# Reading a nanobody's interface with 5-hydroxyisourate hydrolase

The surface this nanobody covers on bacterial 5-hydroxyisourate hydrolase is a stretch of β-strands bordered by loops. The strands display leucines, a proline, a tyrosine and several histidines, while the loops bring a glutamine, an arginine, a tryptophan and exposed backbone.

The target sequence: MPKLTTHVLNQAEGIAGSGIHIVLEQLAADGSCHEIARSVTNADGRLDAPLLDDDQPGDYRLSFMVGEYFATRPCGKGMLMRIPVECSLEAEGHYHIPLLVTPWAYSVYRGS

The starting nanobody: EVQLVESGGGLVQPGGSLRLSCAASGRTDRVLFMGWYRQAPGKGRELVAGIYVANGITGYADSVKGRFTISRDNAKNTLYLQMNSLRPEDTAVYYCAFWKLVLIGGKDEVVLYWGQGTLVTVSS

Predicted starting complex, target first:
Amino acid sequence: MPKLTTHVLNQAEGIAGSGIHIVLEQLAADGSCHEIARSVTNADGRLDAPLLDDDQPGDYRLSFMVGEYFATRPCGKGMLMRIPVECSLEAEGHYHIPLLVTPWAYSVYRGS
Amino acid sequence: EVQLVESGGGLVQPGGSLRLSCAASGRTDRVLFMGWYRQAPGKGRELVAGIYVANGITGYADSVKGRFTISRDNAKNTLYLQMNSLRPEDTAVYYCAFWKLVLIGGKDEVVLYWGQGTLVTVSS
């Protein structure tokens, strides 16, 4: 059973990305997608529970709603609105995907 | 772990120039991003300029584009900020920051490290 976690970091202000909405979708072979989870990052920029823990392996899309987040921040909103990260998860493992984000750029990494 | 020490701040007249340096020592491996931040009185820290280590791409806040240049000397583990055409609104404490990938509890985490800061005052 794959496990999916994240850690969002507001690189523009040098703080944890707290209060960022995240949507997880399952991608089907026919090109359709289905939302399977929603969450909001906590004070540390993390989720209180993994987005996937008992779900099947397969293709997923993890979306970060950064535009609405930065609209509330002193650094202000940029051009980035929603950051989609499509990932293929195998049957086993912990997939940790940190997001470093500014209003104008982002970096995504697979942690352990 | 990594230690960061800034230098080069001081008092300068509007239109003047300063060059900030950030000397890095200790564990300088697995750095993802290097940046200069500033904090004006009564405000939060803001990213002024940064370098993405993997590809060397630089980025700047709109308020400093064309006036500030970030660069690095990998051999000396030193990050620089050349500040030209300085304005009173550039007055702030300037901080060097490294964003590193660090193994914690079996997971690679992104950890932010700060220097102590160097004061830049732009005043007649």
């Amino acid at each position: 059973m794959p496990k999916l976690t994240t850690h969002v970091l507001n690189q523009a202000e040098g703080i944890a990305g707290s209060g960022i909405h995240i949507v997880l979708e399952q991608l089907a072979a026919d090109g359709s997608c289905h939302e399977i989870a929603r969450s909001v990052t906590n004070a540390d920029g993390r989720l209180d529970a993994p987005l996937l823990d008992d779900d099947q392996p397969g293709d997923y899309r993890l979306s970060f709603m950064v535009g609405e987040y930065f609209a509330t921040r002193p650094c202000g909103k940029g051009m980035l609105m929603r950051i989609p990260v499509e990932c293929s998860l195998e049957a086993e493992g912990h997939y940790h995907i940190p997001l470093l984000v500014t209003p104008w750029a982002y970096s995504v990494y697979r942690g352990s | 772990e990594v230690q960061l020490v800034e230098s080069g701040g001081g008092l300068v007249q509007p239109g003047g120039s300063l060059r900030l340096s950030c000397a890095a020592s200790g564990r300088t491996d697995r750095v993802l991003f290097m940046g200069w931040y500033r904090q004006a009185p009564g405000k939060g820290r803001e990213l002024v300029a940064g370098i993405y280590v993997a590809n060397g791409i630089t980025g700047y806040a709109d308020s400093v584009k064309g006036r500030f240049t970030i660069s690095r000397d990998n051999a000396k583990n030193t990050l620089y900020l050349q500040m030209n055409s300085l304005r009173p609104e550039d007055t702030a404490v300037y901080y060097c920051a490294f964003w590193k990938l660090v193994l914690i509890g079996g997971k690679d985490e992104v950890v932010l490290y700060w220097g102590q800061g160097t004061l830049v005052t732009v005043s007649s």

None of these binders has been made or tested, so every structure and binding effect is a prediction. Residues are numbered sequentially along each chain, with no antibody numbering scheme, and belong to the binder unless marked as the target's. Each variant is built from and compared with the current lead, which at first is the starting nanobody.

## CDR3 and the target's strands

What happens if we reverse a charge in CDR3 by changing Asp108, which rests against target Gly111, to Lys? The edit is predicted to be harmless but brings no gain, so it is not kept. Lys108 still touches target Gly111, and its backbone hydrogen-bonds to that glycine and to target Tyr109, while Leu32 loses contact with the tyrosine. A position that bonds through its backbone may care little about side-chain charge.

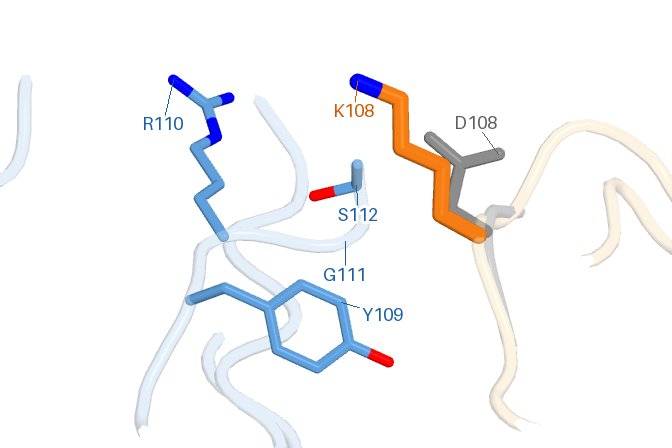
Asp108 to Lys beside target Tyr109, Arg110, Gly111 and Ser112, with the old side chain in gray, the new one in orange and target residues in blue. Dashes in these pictures mark polar contacts in a single prediction; the description keeps to bonds found in a majority of the models.

Leu32, in CDR1, touches target Tyr109, and Val110, in CDR3, sits on target Leu9, Pro98 and Leu100. What do you expect from Leu32 to Met together with Val110 to Asn? The predicted effect is strongly negative, and no reliable bound arrangement emerges. A polar amide on a hydrophobic patch is a plausible cause, though the paired edits cannot be separated.

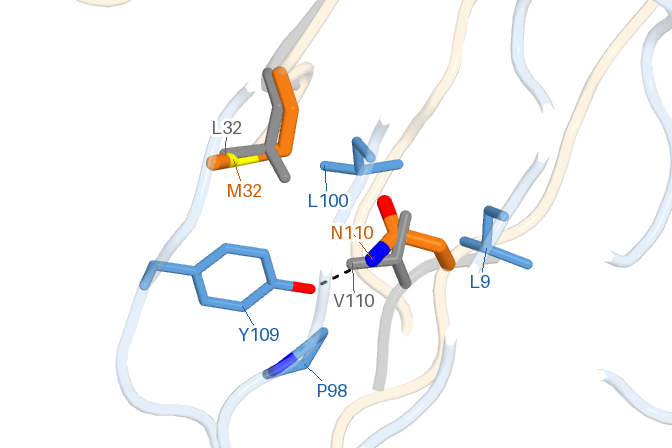
Val110 to Asn and Leu32 to Met, with target Leu9, Pro98, Leu100 and Tyr109.

How about Trp99 to Lys with Leu103 to Tyr, both in CDR3? Trp99 spreads across target Leu9, Gln11, Gly14 and Leu100, whereas Leu103 has no consistent partner. This pair is predicted to be severely damaging, leaving the binder's placement uncertain. Trading a broad ring for a flexible, charged chain probably costs hydrophobic contact, although the edit at 103 may contribute.

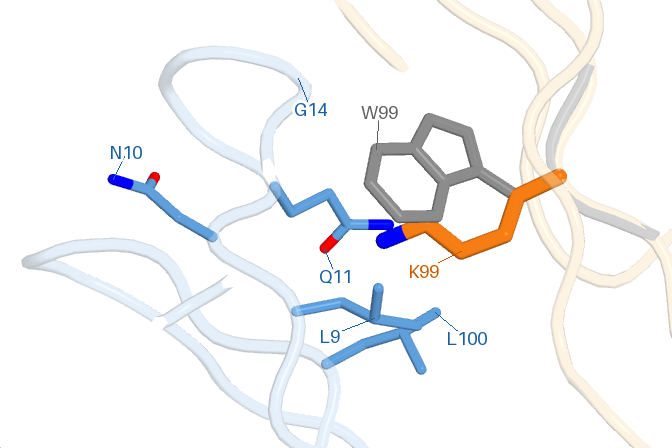
Trp99 to Lys, overlaid on the earlier design's pose, with target Leu9, Gln11, Gly14 and Leu100.

Suppose we change only Val110 to Tyr, putting an aromatic ring where valine meets target Leu9, Pro98 and Leu100. What follows? The edit is predicted to be very harmful, and the complex cannot be modelled with confidence. The likeliest reading is that the space is too tight for so large a ring. The starting nanobody remains the current lead.

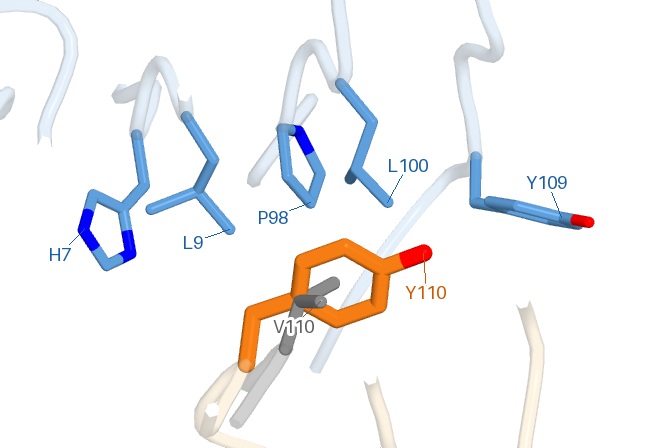
Val110 to Tyr among target His7, Leu9, Pro98, Leu100 and Tyr109.

## Around the target's Arg46

Glu109, in CDR3, forms a salt bridge with target Arg46. What does Glu109 to Gly do? Its predicted effect is negative. Glycine only grazes target His7, Arg46 and His96. Elsewhere, Leu32 reaches target Leu100, Tyr52 hydrogen-bonds to target Gln11, Leu101 meets target Gly111, and Lys107 no longer lies near the arginine. These shifts apparently do not repay the lost salt bridge, and glycine may also loosen the loop.

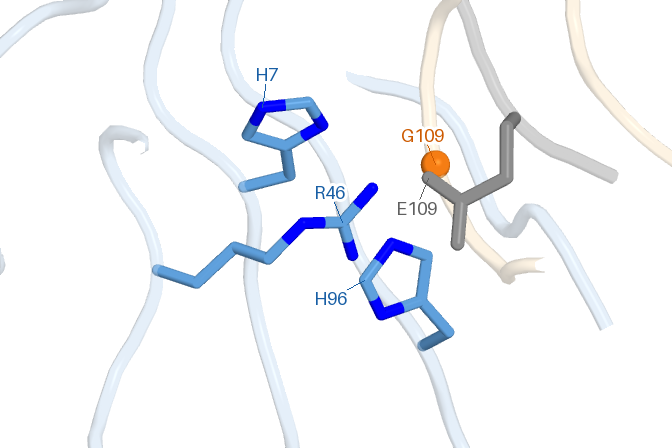
Glu109 to Gly, facing target His7, Arg46 and His96.

And if that salt-bridging side chain gives way to a small polar one, Glu109 to Ser? This too is predicted to be harmful. Serine makes only a glancing contact with target Arg46, while Tyr52 again bonds to target Gln11 and Lys107 again leaves the arginine's vicinity. Since serine is less flexible than glycine, the shared problem seems to be missing charge and reach.

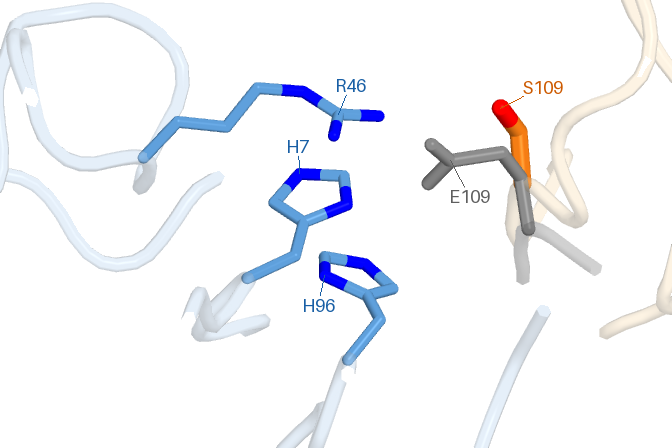
Glu109 to Ser, with target His7, Arg46 and His96.

Aromatic rings can stack against arginine and histidine, so how does Glu109 to Trp compare with the salt bridge to target Arg46? It is predicted to be highly damaging, with no dependable binding geometry. Tryptophan presumably adds crowding to the loss of charge. Glu109 stays.

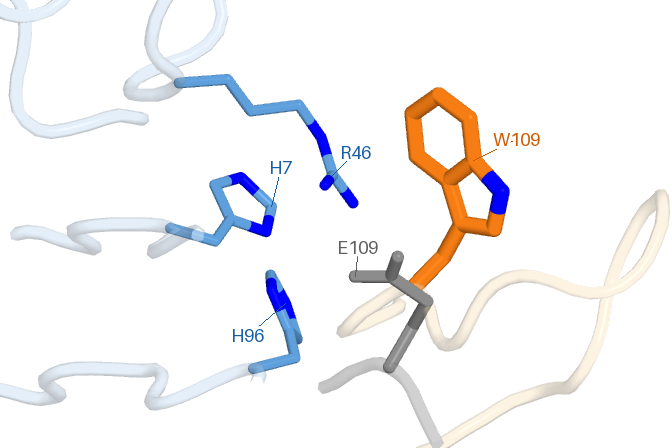
Glu109 to Trp, near target His7, Arg46 and His96.

Nearby in CDR3, Lys107 leans on target His94 and lies close to the like charge of target Arg46. Which way does Lys107 to Thr go? The edit is predicted to be helpful, and this variant becomes the current lead. Thr107 settles against target His96, and the backbone of Asp108 gains a hydrogen bond to target Tyr109, which Leu32 stops touching. A short, neutral side chain probably relieves repulsion while leaving Glu109 available to the arginine.

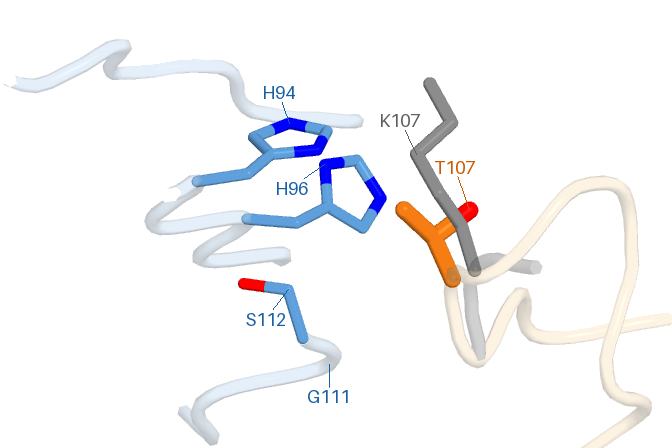
Lys107 to Thr, with target His94, His96, Gly111 and Ser112.

## The target's Gln11 loop and its neighbours

Phe33, in CDR1, lies against target Gln11. What comes of enlarging the ring, Phe33 to Trp? The predicted effect is negative. Tryptophan keeps the same partner, Leu32 regains target Tyr109 and Val110 picks up target Pro98, but the backbone bond from Asp108 to target Tyr109 disappears. The extra bulk may shift how the binder sits, at that bond's expense.

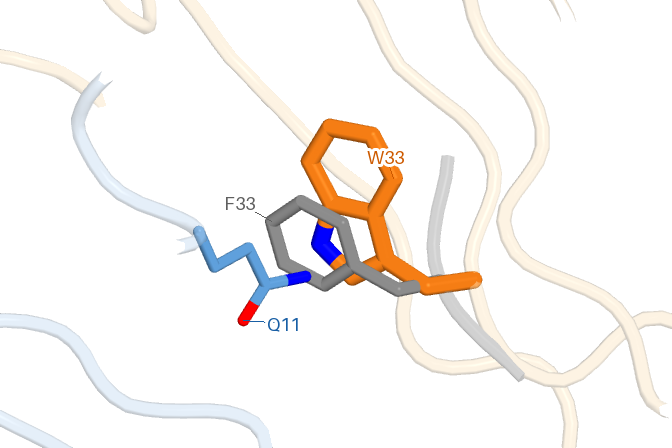
Phe33 to Trp beside target Gln11.

Now take Phe33 to Gly along with Leu112 to Asp, where the phenylalanine touches target Gln11 and the CDR3 leucine covers target Gly14. What is your guess? The combination is predicted to be very harmful and yields no trustworthy model of the complex. Glycine could leave a gap, and aspartate could be costly to shield from water, but neither edit is examined alone.

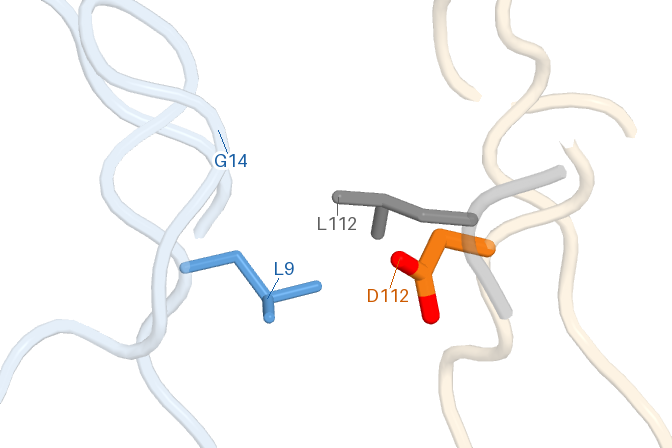
Leu112 to Asp, with target Leu9 and Gly14.

Tyr52, in CDR2, only brushes target Gln11, Ala105 and Ser107. Does Tyr52 to Leu make a difference? It is predicted to be damaging, so the tyrosine stays. Leucine finds no lasting contact with the target. Perhaps tyrosine's reach or hydroxyl is useful here, though such light contacts explain the result poorly.

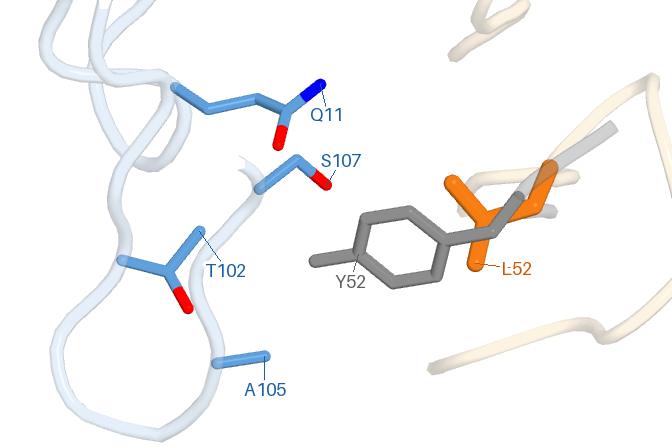
Tyr52 to Leu, with target Gln11, Thr102, Ala105 and Ser107.

What about Phe33 to Met combined with Val110 to Pro? In the current lead, Phe33 meets target Gln11, and Val110 contacts target Leu9, Leu100 and Tyr109. The pair is predicted to be advantageous, and both edits are carried forward. Pro110 nestles against target Leu9, Pro98 and Leu100, while Met33 just skims target Gln11. Framework Leu47 gains contact with target Trp104, although Trp99 no longer rests on target Gly14, nor Asp108 on target Gly111. Proline is compact and nonpolar, like valine, and may also steady the loop, but the credit belongs to the edits jointly.

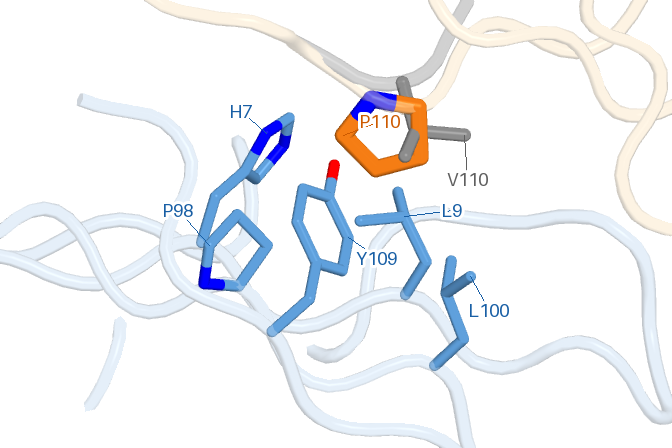
Val110 to Pro among target His7, Leu9, Pro98, Leu100 and Tyr109.

In this new current lead, Tyr52 lies against target Trp104. How does Tyr52 to Thr fare? Here the predicted effect is strongly negative. Threonine has no stable contact with the target, though Asp108 rests on target Gly111 again. Taken with the leucine variant, this suggests that position 52 needs a long aromatic side chain to span the gap.

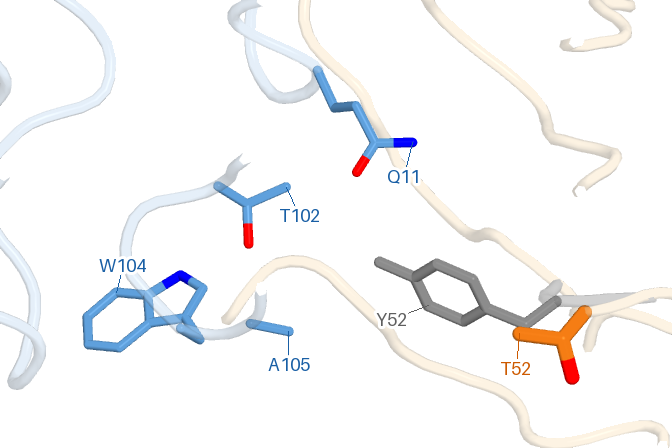
Tyr52 to Thr, with target Gln11, Thr102, Trp104 and Ala105.

## CDR3 from the hydrophobic patch to the target's C-terminus

Thr107 touches target His96 and Gly111, and the backbone of Asp108 bonds to target Tyr109 and Gly111. What results from Thr107 to Gln plus Asp108 to Tyr? Together they are predicted to be harmful, and neither is kept. Yet Gln107 holds on to target His96 and adds a hydrogen bond to target His94, while Tyr108 preserves the backbone bonds and leans on target Gly111. The contacts do not explain the loss, and either edit could be responsible.

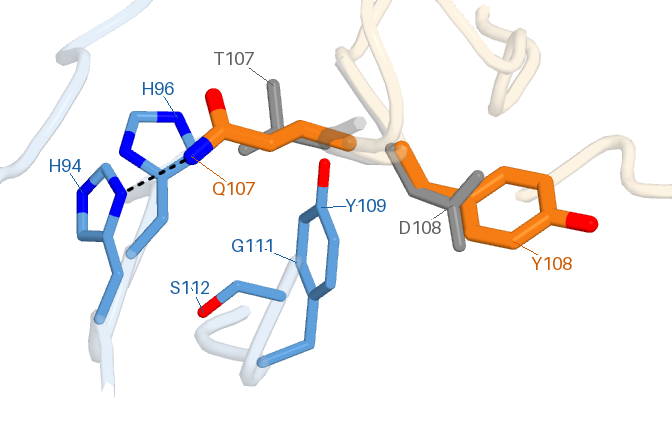
Thr107 to Gln and Asp108 to Tyr, with target His94, His96, Tyr109 and Gly111.

Trp99 now covers target Leu9, Gln11 and Leu100. What if one aromatic replaces another, Trp99 to Phe? The swap is predicted to be severely damaging. Phenylalanine touches the same target residues, but Leu47 loses target Trp104, while Asp108 closes against target Gly111. The smaller ring probably fills the space less completely, a difference that merely naming its neighbours would miss.

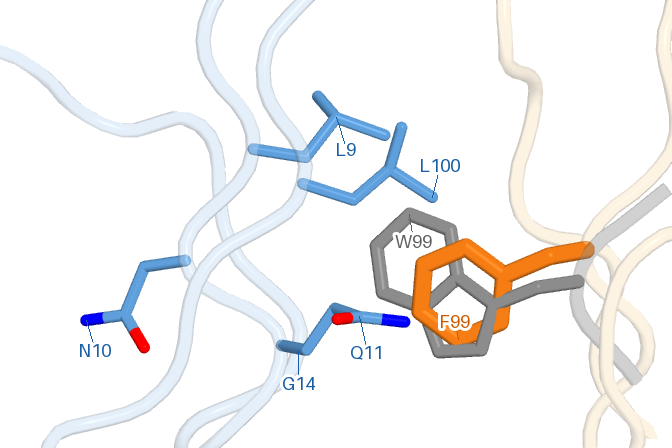
Trp99 to Phe, with target Leu9, Asn10, Gln11, Gly14 and Leu100.

Leu101 sits against target Tyr109. What is the effect of moving a branch point, Leu101 to Ile? The predicted effect is positive, making this variant the current lead. Isoleucine keeps the tyrosine contact, and Asp108 comes to rest on target Gly111. Branching nearer the backbone favors an extended chain and may help CDR3 hold its shape, though the contacts change too little to establish that.

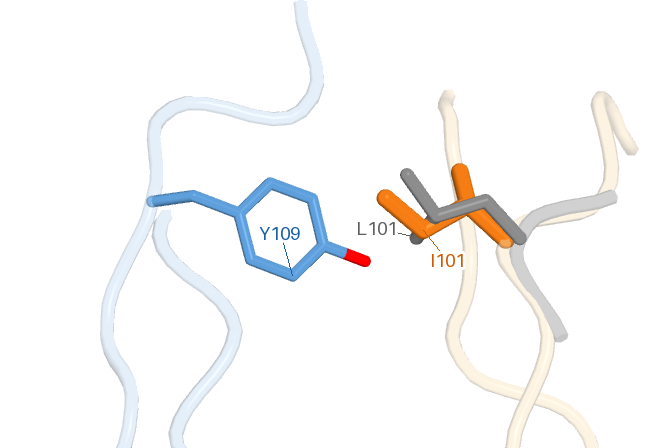
Leu101 to Ile beside target Tyr109.

Asp108 now touches target Gly111 and bonds through its backbone to target Tyr109 and Gly111. Does lengthening it, Asp108 to Glu, change anything? The edit is predicted to be tolerated, with no clear difference, and the current lead stands. Glutamate retains these contacts, while framework Trp114 parts from target Gly14. As with lysine, the backbone appears to do most of the work.

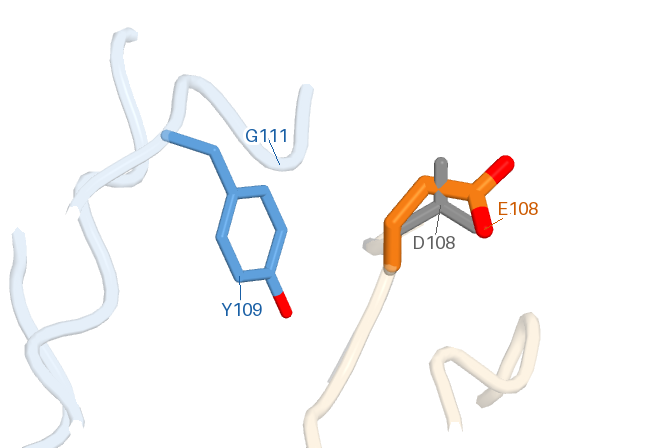
Asp108 to Glu, with target Tyr109 and Gly111.

## The whole interface

The best design overall carries Phe33 to Met, Leu101 to Ile, Lys107 to Thr and Val110 to Pro. Their combined predicted effect is strongly positive relative to the start, and the interface is modelled with confidence.

Its sequence: EVQLVESGGGLVQPGGSLRLSCAASGRTDRVLMMGWYRQAPGKGRELVAGIYVANGITGYADSVKGRFTISRDNAKNTLYLQMNSLRPEDTAVYYCAFWKIVLIGGTDEPVLYWGQGTLVTVSS

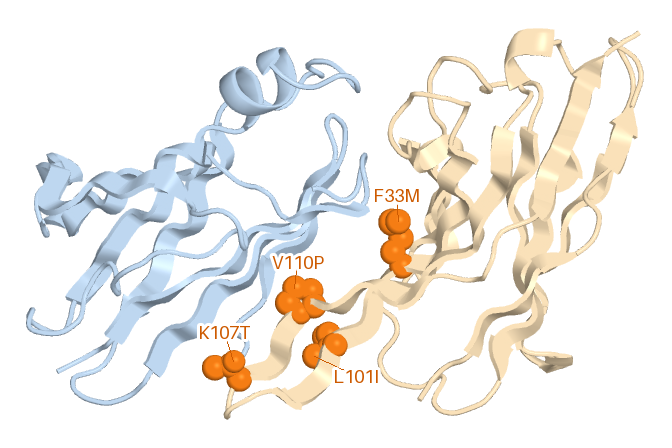
The whole final complex, with the target in pale blue, the binder in pale orange and side chains that differ from the start as orange spheres.

So what does this target want from a binder? The predictions favor closely fitted nonpolar side chains over target Leu9, Pro98 and Leu100: a full tryptophan at 99 and something compact, proline or valine, at 110. Beside them, isoleucine is preferred to leucine at 101, against target Tyr109. Near target Arg46, they favor a short, neutral threonine at 107 and glutamate at 109, which in the final model makes the salt bridge and also hydrogen-bonds to target His7 and His96. Position 108 bonds through its backbone and accepts either charge.

Around that core, the predictions favor keeping Tyr52, and they accept Met33 in company with Pro110. Tyr37 and Leu47 hydrogen-bond to the backbone of target Gln11 and Ala12, respectively, while Leu112 and Trp114 cover target Gly14, although no variant isolates their contributions. The choices to avoid, as modelled, are a smaller residue at 52 or 99, a bulky ring at 110, tryptophan at 33, lysine at 107 and loss of the acid at 109. Paired edits also warn, less directly, against polar or charged residues at 99, 110 and 112.